# Designing a minibinder against a thioredoxin domain-containing protein from Betaproteobacteria

Target sequence: MLGTAAALATAHWAGALAQPVSAAAEEAKAPPLPSLGSVLDVPRLTLLDGSVFDPARTQGQPLLVYWWSSTCPFCALQSPSMDKLWQSQKGRGLQMVALSIDKKPEDAVAYLKKKGYSFPAGWASPEWRKAFPKPKGLPITLLRGRDGKLLLAEKGQMFAEDVEAIAGLI

Starting binder sequence: ERERERRRRARRRFRQFLRDLRETRREAARQGREVEVVRRRERRRDDDDDRDVEVLYARVPTDDGDGFELPPVEISGLQ

Backbone model:
Amino acid sequence: MLGTAAALATAHWAGALAQPVSAAAEEAKAPPLPSLGSVLDVPRLTLLDGSVFDPARTQGQPLLVYWWSSTCPFCALQSPSMDKLWQSQKGRGLQMVALSIDKKPEDAVAYLKKKGYSFPAGWASPEWRKAFPKPKGLPITLLRGRDGKLLLAEKGQMFAEDVEAIAGLI
Amino acid sequence: ERERERRRRARRRFRQFLRDLRETRREAARQGREVEVVRRRERRRDDDDDRDVEVLYARVPTDDGDGFELPPVEISGLQ
């Protein structure tokens, strides 16, 4: 009967809409940048191309996490070198998930298509971010080593030479 | 020699900061936003030296609190 499935879907959507956290309130609750050496667990995420980022498949491999948005001017300067890094290191085991905080996922999709970036990208919806809260600021770059521990945590744009140097940490 | 290398690196990074700032101002202006440049003092720790340095960084505040930042660049000792 439609009632059970519709009620669950309706309750799911109504729950998400009934208690929207304002941008100001979310900023007040933003976590600090994670500490080097801490464990970094990234939840499962359906990527913008329809594929799945599965954290279990990243075990034992370096993982690059990159928070961005299509309207972030400093991200526009960093993303080309992030894409170069992805291209050069993916065949050597680098895993990556680029997390868009665009309010509408369509803006992230259009931006990636316009720029031609190839790195794995997903939409970090407000709901998804309850499980993986974003520190304040953009861009944010995190590198988790093969042992699951954080090797690099940067808030704000990295220069291209600094992004290139990440390859030496992998 | 370490001081000379440090100054050379700082000058290169400052030039990159200025290039990126110009580009960022153009993009921010297209969005109706302004770039704020901030000077602050930082304690810089090298292998065997502690020192206070002045840095510049740039940020673009946003209404949703997810502001944007360029990395700070050291300006102490630049000319």

All structures and binding changes here were computed rather than measured, and reflect how a structure prediction model rated each variant's interface.

## The binder helix and the loop near target Phe159

The first variant made the swap R13G in the binder's helix. Arg13 lay against target Phe159 and formed salt bridges with target Glu161 and Asp162. The swap was predicted to impair binding severely, and the starting design remained the running best. The variant could not be placed reliably on the target. Glycine offers neither a charge nor a side chain to lay on an aromatic ring, and it tends to destabilize helices, so several losses may have combined.

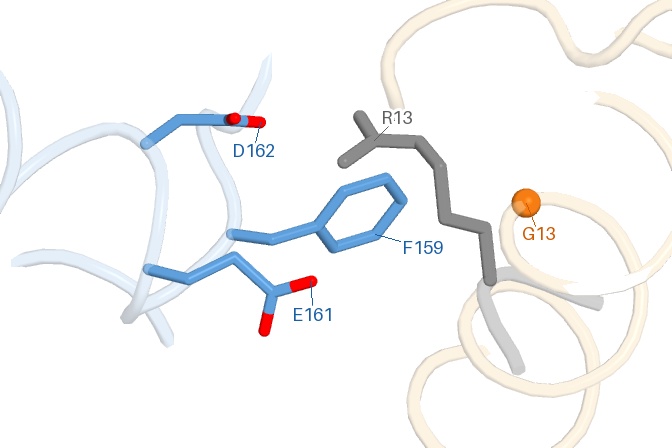
The R13G swap beside target Phe159, Glu161 and Asp162, with the old side chain in gray, the new one in orange and target residues in blue. Each close-up shows one of several predicted models, with close polar atoms joined by dashes; a bond that most other predictions lack is treated as absent in the text.

Farther along the helix, T24Y replaced a threonine that rested on target Pro73 and Phe74. Predicted binding was greatly impaired, and the swap was discarded. No dependable model of the complex emerged. The likely difficulty was size, since a tyrosine ring needs much more room than a compact threonine.

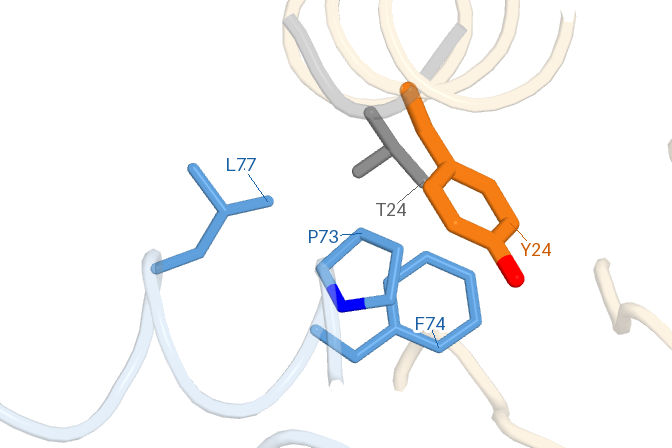
The T24Y swap with target Pro73, Phe74 and Leu77.

The next variant combined two helix swaps, Q16E and A28L. Binder Gln16 lay against target Phe159, while Ala28 only grazed target Pro73. The pair was predicted to leave binding about the same and was not kept. Glu16 still touched Phe159, and Leu28 made fuller contact with Pro73. However, binder Glu27 lost its own contact with that proline, and binder Gln31 lost both its packing and its hydrogen bond with target Thr71. The gains and losses may have cancelled.

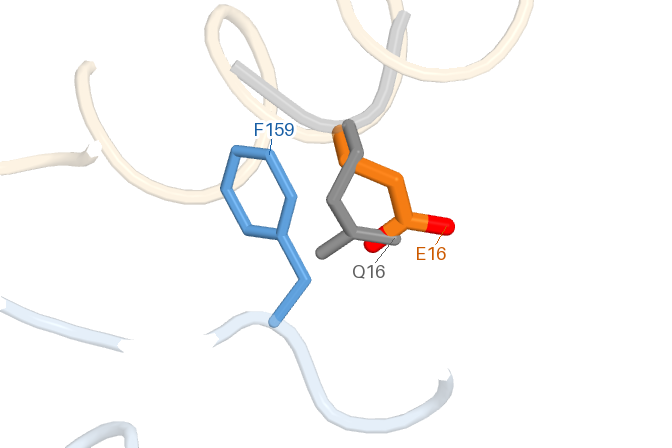
The Q16E swap beside target Phe159, with the old binder superimposed on the new pose.

In the loop near the binder's C-terminus, V73F changed another residue that touched target Phe159. This variant was predicted to impair binding, so Val73 stayed. Its position on the target was too uncertain for contacts to be read. Two phenylalanines can pack well together, but perhaps there was too little room here for a second ring.

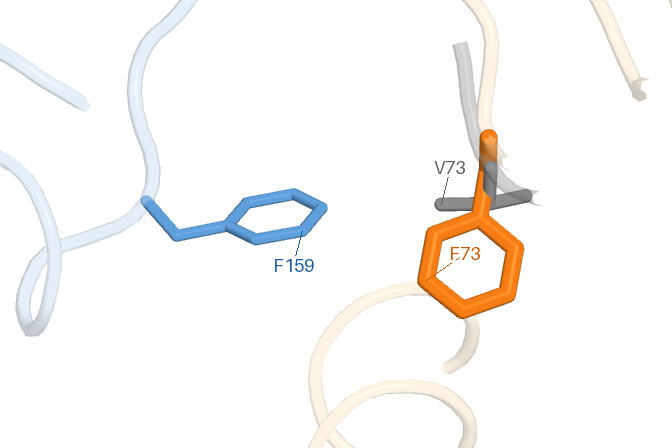
The V73F swap next to target Phe159.

## The pairing strand and its surroundings

The swap G67Y fell in the binder's third strand, which paired with the target through main-chain hydrogen bonds. Gly67 made one of these, to target Leu138. The swap was predicted to improve binding, and this variant became the running best.

Tyr67 kept the bond and laid its side chain against target Lys136, Gly137 and Lys155. Nearby, binder Gly65 gained a backbone hydrogen bond to target Lys136, and binder Glu69 came against target Gly156, although binder Gln31 lost its packing with target Thr71. The ring probably helped by covering surface that glycine had left bare. Lysines suit this kind of contact because their charges sit at the ends of long hydrocarbon stems.

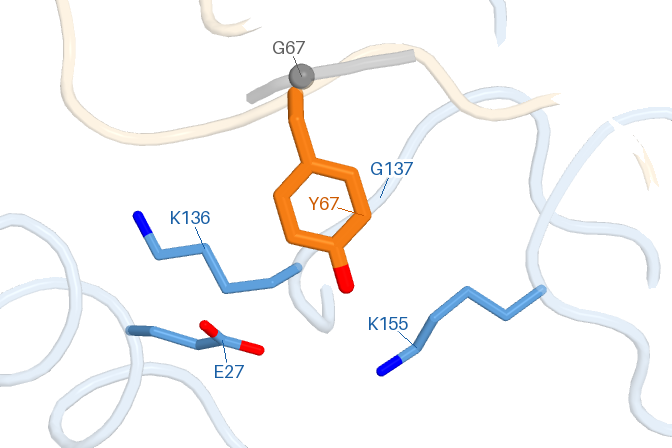
The G67Y swap among target Glu27, Lys136, Gly137 and Lys155.

With Tyr67 in place, D20N altered a helix residue that touched target Leu77 and hydrogen-bonded to target Gln157. The change impaired predicted binding and was dropped. Asn20 merely brushed target Gln157 and Phe159, and binder Val73 lost contact with Phe159. Asparagine is nearly the same shape as aspartate, which suggests that the charged carboxylate, a stronger hydrogen bond acceptor, helped hold this region together.

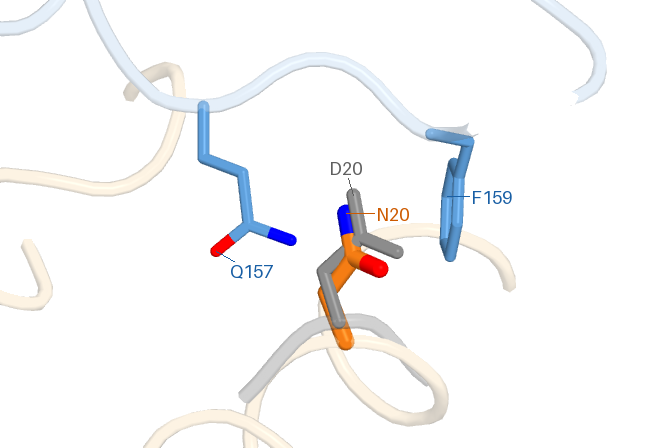
The D20N swap near target Gln157 and Phe159, with the old binder overlaid on the new pose.

In the loop leading into the pairing strand, D64W replaced an aspartate that made only a glancing contact with target Lys136. The tryptophan was predicted to impair binding, and Asp64 was retained.

Trp64 reached target Ala23, Glu27, Ile101 and Leu138, and binder Asp20 gained a contact with target Phe159. But binder Asp66 lost its salt bridge to target Lys134 and ended up against the like charge of target Glu27. The hydrogen bond from binder Gly65 to target Lys136 also disappeared, as did the contact of binder Thr24 with target Pro73. Accommodating the large ring apparently cost more than its new contacts returned.

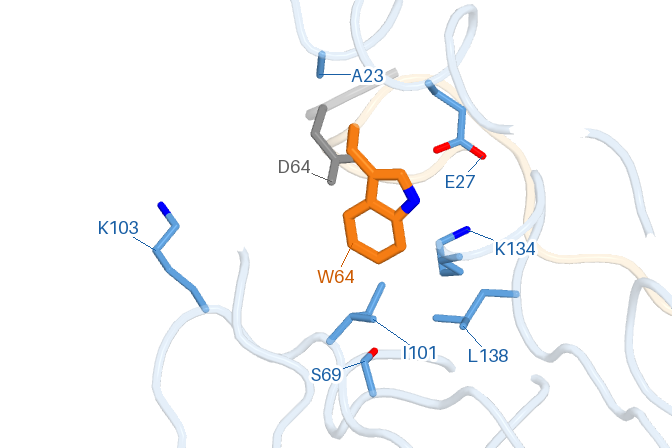
The D64W swap with target Ala23, Glu27, Ile101, Lys134, Leu138 and their neighbors.

Two strand swaps, D66E and E69D, then changed side-chain length while preserving charge. Binder Asp66 formed a salt bridge with target Lys134, touched Lys136 and hydrogen-bonded to the backbone of Gly137. Binder Glu69 made main-chain bonds with target Leu138 and Gln157 and lay against Gly156. Together the swaps were predicted to impair binding sharply, and neither was carried forward. The model gave no trustworthy arrangement of the two proteins. A longer side chain at position 66 may have overshot its polar partners, but the effects of the two swaps could not be separated.

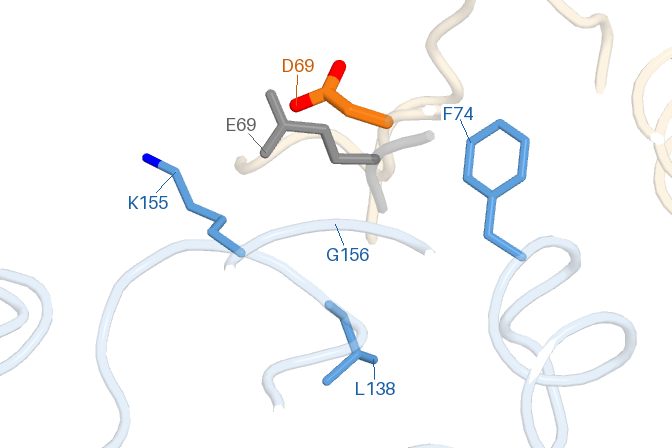
The E69D swap with target Phe74, Leu138, Lys155 and Gly156.

## Around target Pro73, Phe74 and Leu77

Back on the binder helix, E23Q removed the charge from a glutamate that leaned on target Leu77. Predicted binding was essentially unchanged, as was the running best. Gln23 touched the same leucine, presumably through the methylene groups that both side chains share.

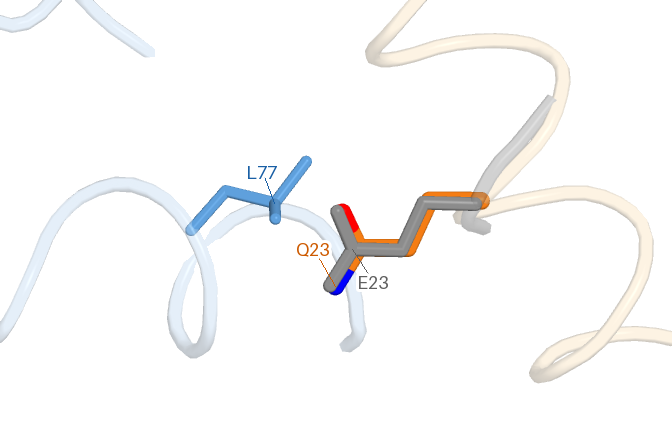
The E23Q swap beside target Leu77, with the old binder superimposed on the new pose.

E23H put a ring in place of the same glutamate next to target Leu77. This too was predicted to have little effect on binding, and Glu23 stayed. His23 preserved the leucine contact. Since an acid, an amide and an imidazole fared alike, the position seemed to depend little on charge or exact shape.

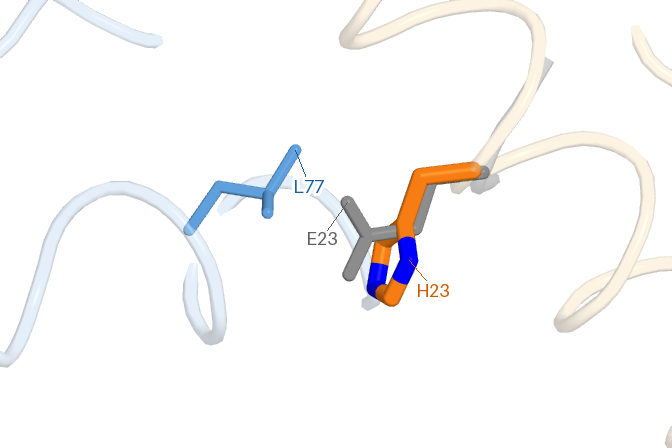
The E23H swap next to target Leu77.

In the binder's second strand, V60R replaced a valine that sat against target Phe74. The model predicted heavily impaired binding, and the variant was set aside. It yielded no reliable complex to inspect. Arginine was probably too long for this nonpolar contact, and partly burying its charge would have been costly.

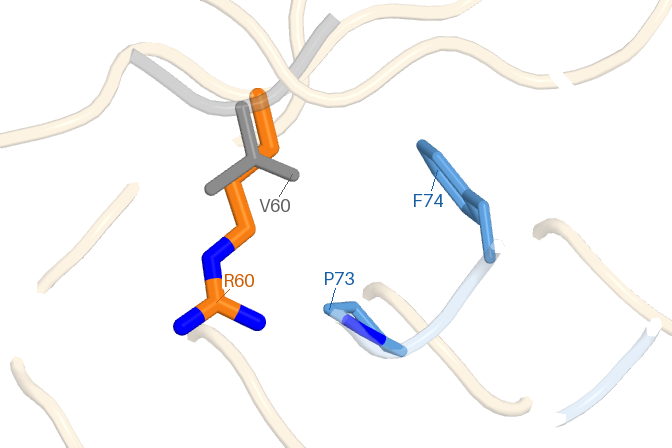
The V60R swap with target Pro73 and Phe74.

T24L placed a leucine where binder Thr24 met target Pro73 and Phe74. It was predicted to impair binding severely, so the threonine remained. As with tyrosine, the binder's placement was uncertain. Leucine is hydrophobic and favors helices, yet neither property was enough. Both replacements were larger than threonine, which pointed to a tight space, although a need for threonine's particular branching or hydroxyl could not be excluded.

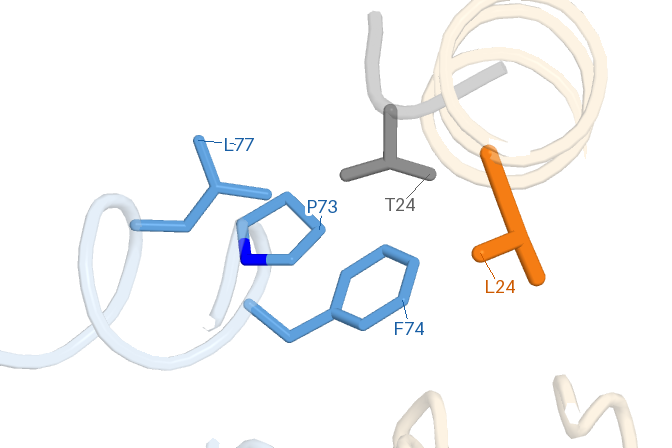
The T24L swap with target Pro73, Phe74 and Leu77.

## Along target Leu138 and the stretch from Glu154 to Asp162

E69K reversed a charge in the pairing strand, where binder Glu69 touched target Gly156 and made main-chain bonds with target Leu138 and Gln157. This swap was predicted to improve binding greatly, and it joined G67Y in the running best.

Lys69 kept those interactions and also lay along target Lys155, while binder Tyr67 gained a hydrogen bond to target Glu27. Contact with another lysine does not by itself explain so large a gain. One possibility is that a positive charge suited the neighborhood of target Glu27 better than a negative one.

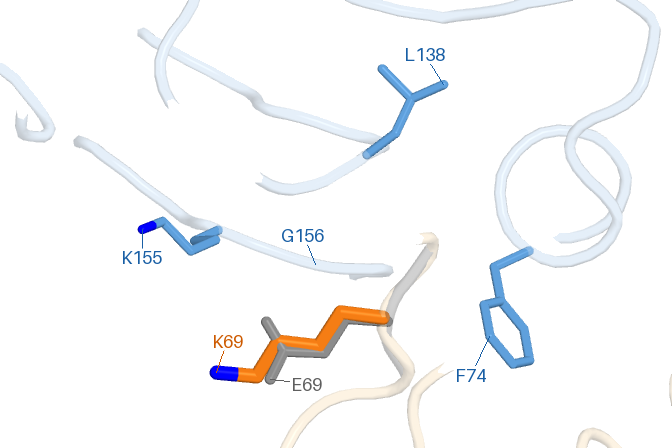
The E69K swap with target Phe74, Leu138, Lys155 and Gly156.

The following variant paired R13K with F68M. Binder Arg13 touched target Phe159 and formed salt bridges with Glu161 and Asp162. Binder Phe68 nestled among target Thr71, Cys72, Pro73, Phe74 and Leu138. Predicted binding was strongly impaired, and both swaps were rejected.

Lys13 reproduced the arginine's contacts. Met68 kept Cys72, Phe74 and Leu138 but no longer reached Thr71 or Pro73, and binder Asp66 lost its hydrogen bond to the backbone of target Gly137. A slender methionine may have been unable to fill the space of a broad ring, though F68M was not tested alone and R13K could have contributed.

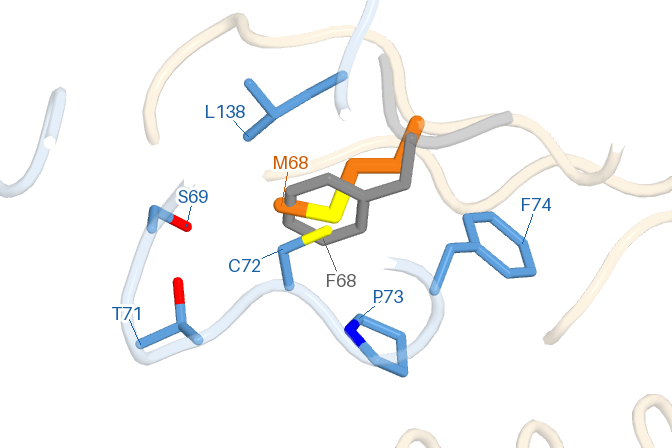
The F68M swap among target Ser69, Thr71, Cys72, Pro73, Phe74 and Leu138.

Just beyond the strand, L70M and P71R changed adjacent binder loop residues. Leu70 touched target Phe74 and Gln157, and Pro71 touched target Gln157 and Phe159. The pair was predicted to improve binding, and both swaps entered the running best.

Met70 now contacted both phenylalanines. Arg71 lay against target Glu154, Gly156 and Met158, formed salt bridges with Glu154 and Asp162, and made a main-chain hydrogen bond with Gln157. Proline lacks a backbone NH, so its replacement may have allowed the strand pairing to extend. Elsewhere, binder Ala58 met target Phe74, and binder Tyr57 packed against and hydrogen-bonded to target Glu27, which lost its bond to binder Tyr67. The gain could not be assigned to either swap alone.

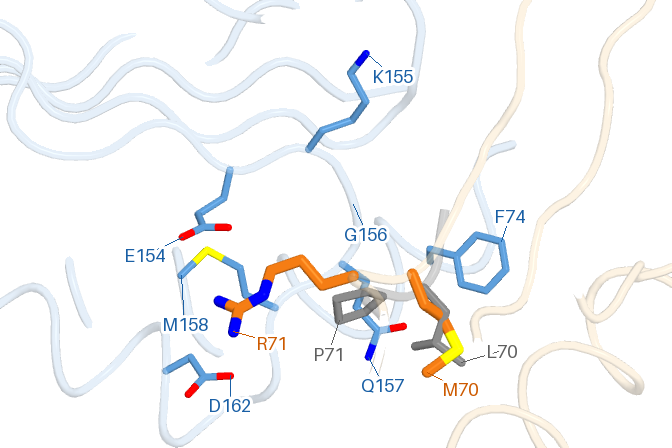
The P71R and L70M swaps with target Phe74, Glu154 through Met158, and Asp162, with the old binder overlaid on the new pose.

Another variant combined Q16K and R71M. Binder Gln16 rested on target Phe159, while Arg71 bridged to target Glu154 and Asp162, touched Gly156 and Met158, and bonded to the main chain of Gln157. Binding was predicted to stay about level, so the running best was kept.

Met71 lost the salt bridges and some packing but retained the main-chain bond and a contact with Glu154. Lys16 still touched Phe159 and formed a salt bridge with target Glu161, as binder Arg12 lost its own. Binder Arg40 gained a salt bridge to target Glu27. Either the Arg71 salt bridges mattered little, or the new charge pairs made up for them.

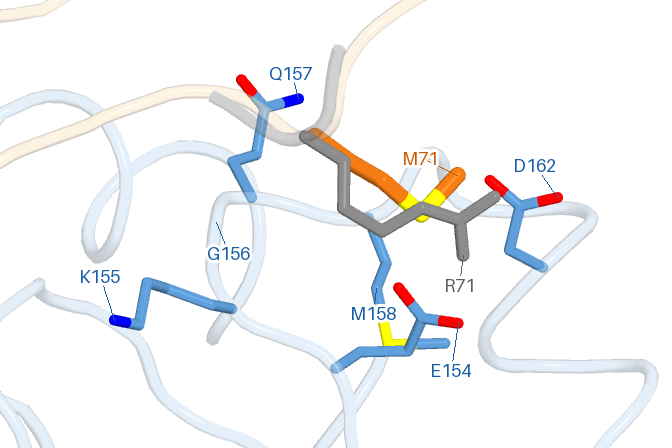
The R71M swap with target Glu154 through Met158, and Asp162.

## The whole interface

The best design overall carried G67Y, E69K, L70M and P71R, which together were predicted to improve binding greatly over the start.

Final binder sequence: ERERERRRRARRRFRQFLRDLRETRREAARQGREVEVVRRRERRRDDDDDRDVEVLYARVPTDDGDYFKMRPVEISGLQ

Its interface was modelled with confidence. Target Glu27 had become a focus of contacts, forming salt bridges with binder Arg59 and Lys69 and touching binder Tyr57 and Tyr67.

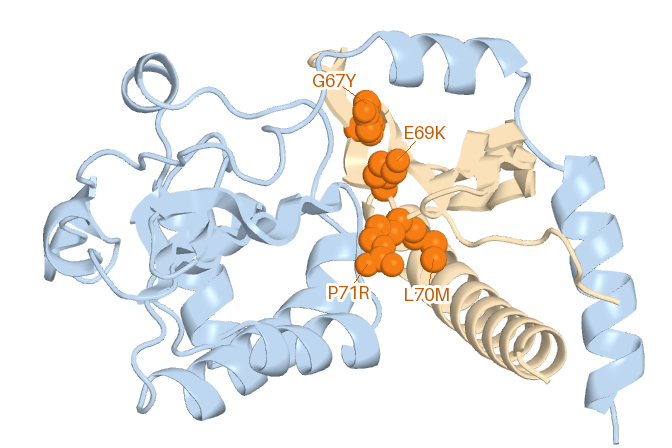
The final complex, with the target in pale blue, the binder in pale orange and the side chains that differ from the start as orange spheres.

The predictions favored a binder strand that paired with the backbone of target Leu138 and Gln157. Along it, they favored tyrosine at position 67 to cover target Lys136 and Gly137, and lysine over glutamate at 69. Methionine at 70 and arginine at 71 were favored as a pair, with a free backbone NH at 71 possibly mattering more than charge. Binder Asp66 and Phe68 appeared worth preserving, although each was changed only alongside another residue.

Elsewhere on the binder, the predictions favored compact side chains against the target's rings: Thr24 at Pro73 and Phe74, Val60 at Phe74, and Val73 at Phe159. They also favored a long, positive side chain at 13, facing target Glu161 and Asp162, and aspartate at 20, facing target Gln157. Position 23 tolerated varied polar residues. The changes they disfavored were added bulk at 24, 60 or 73, glycine at 13, asparagine at 20, and a tryptophan at 64 that gained packing at the expense of neighboring polar bonds.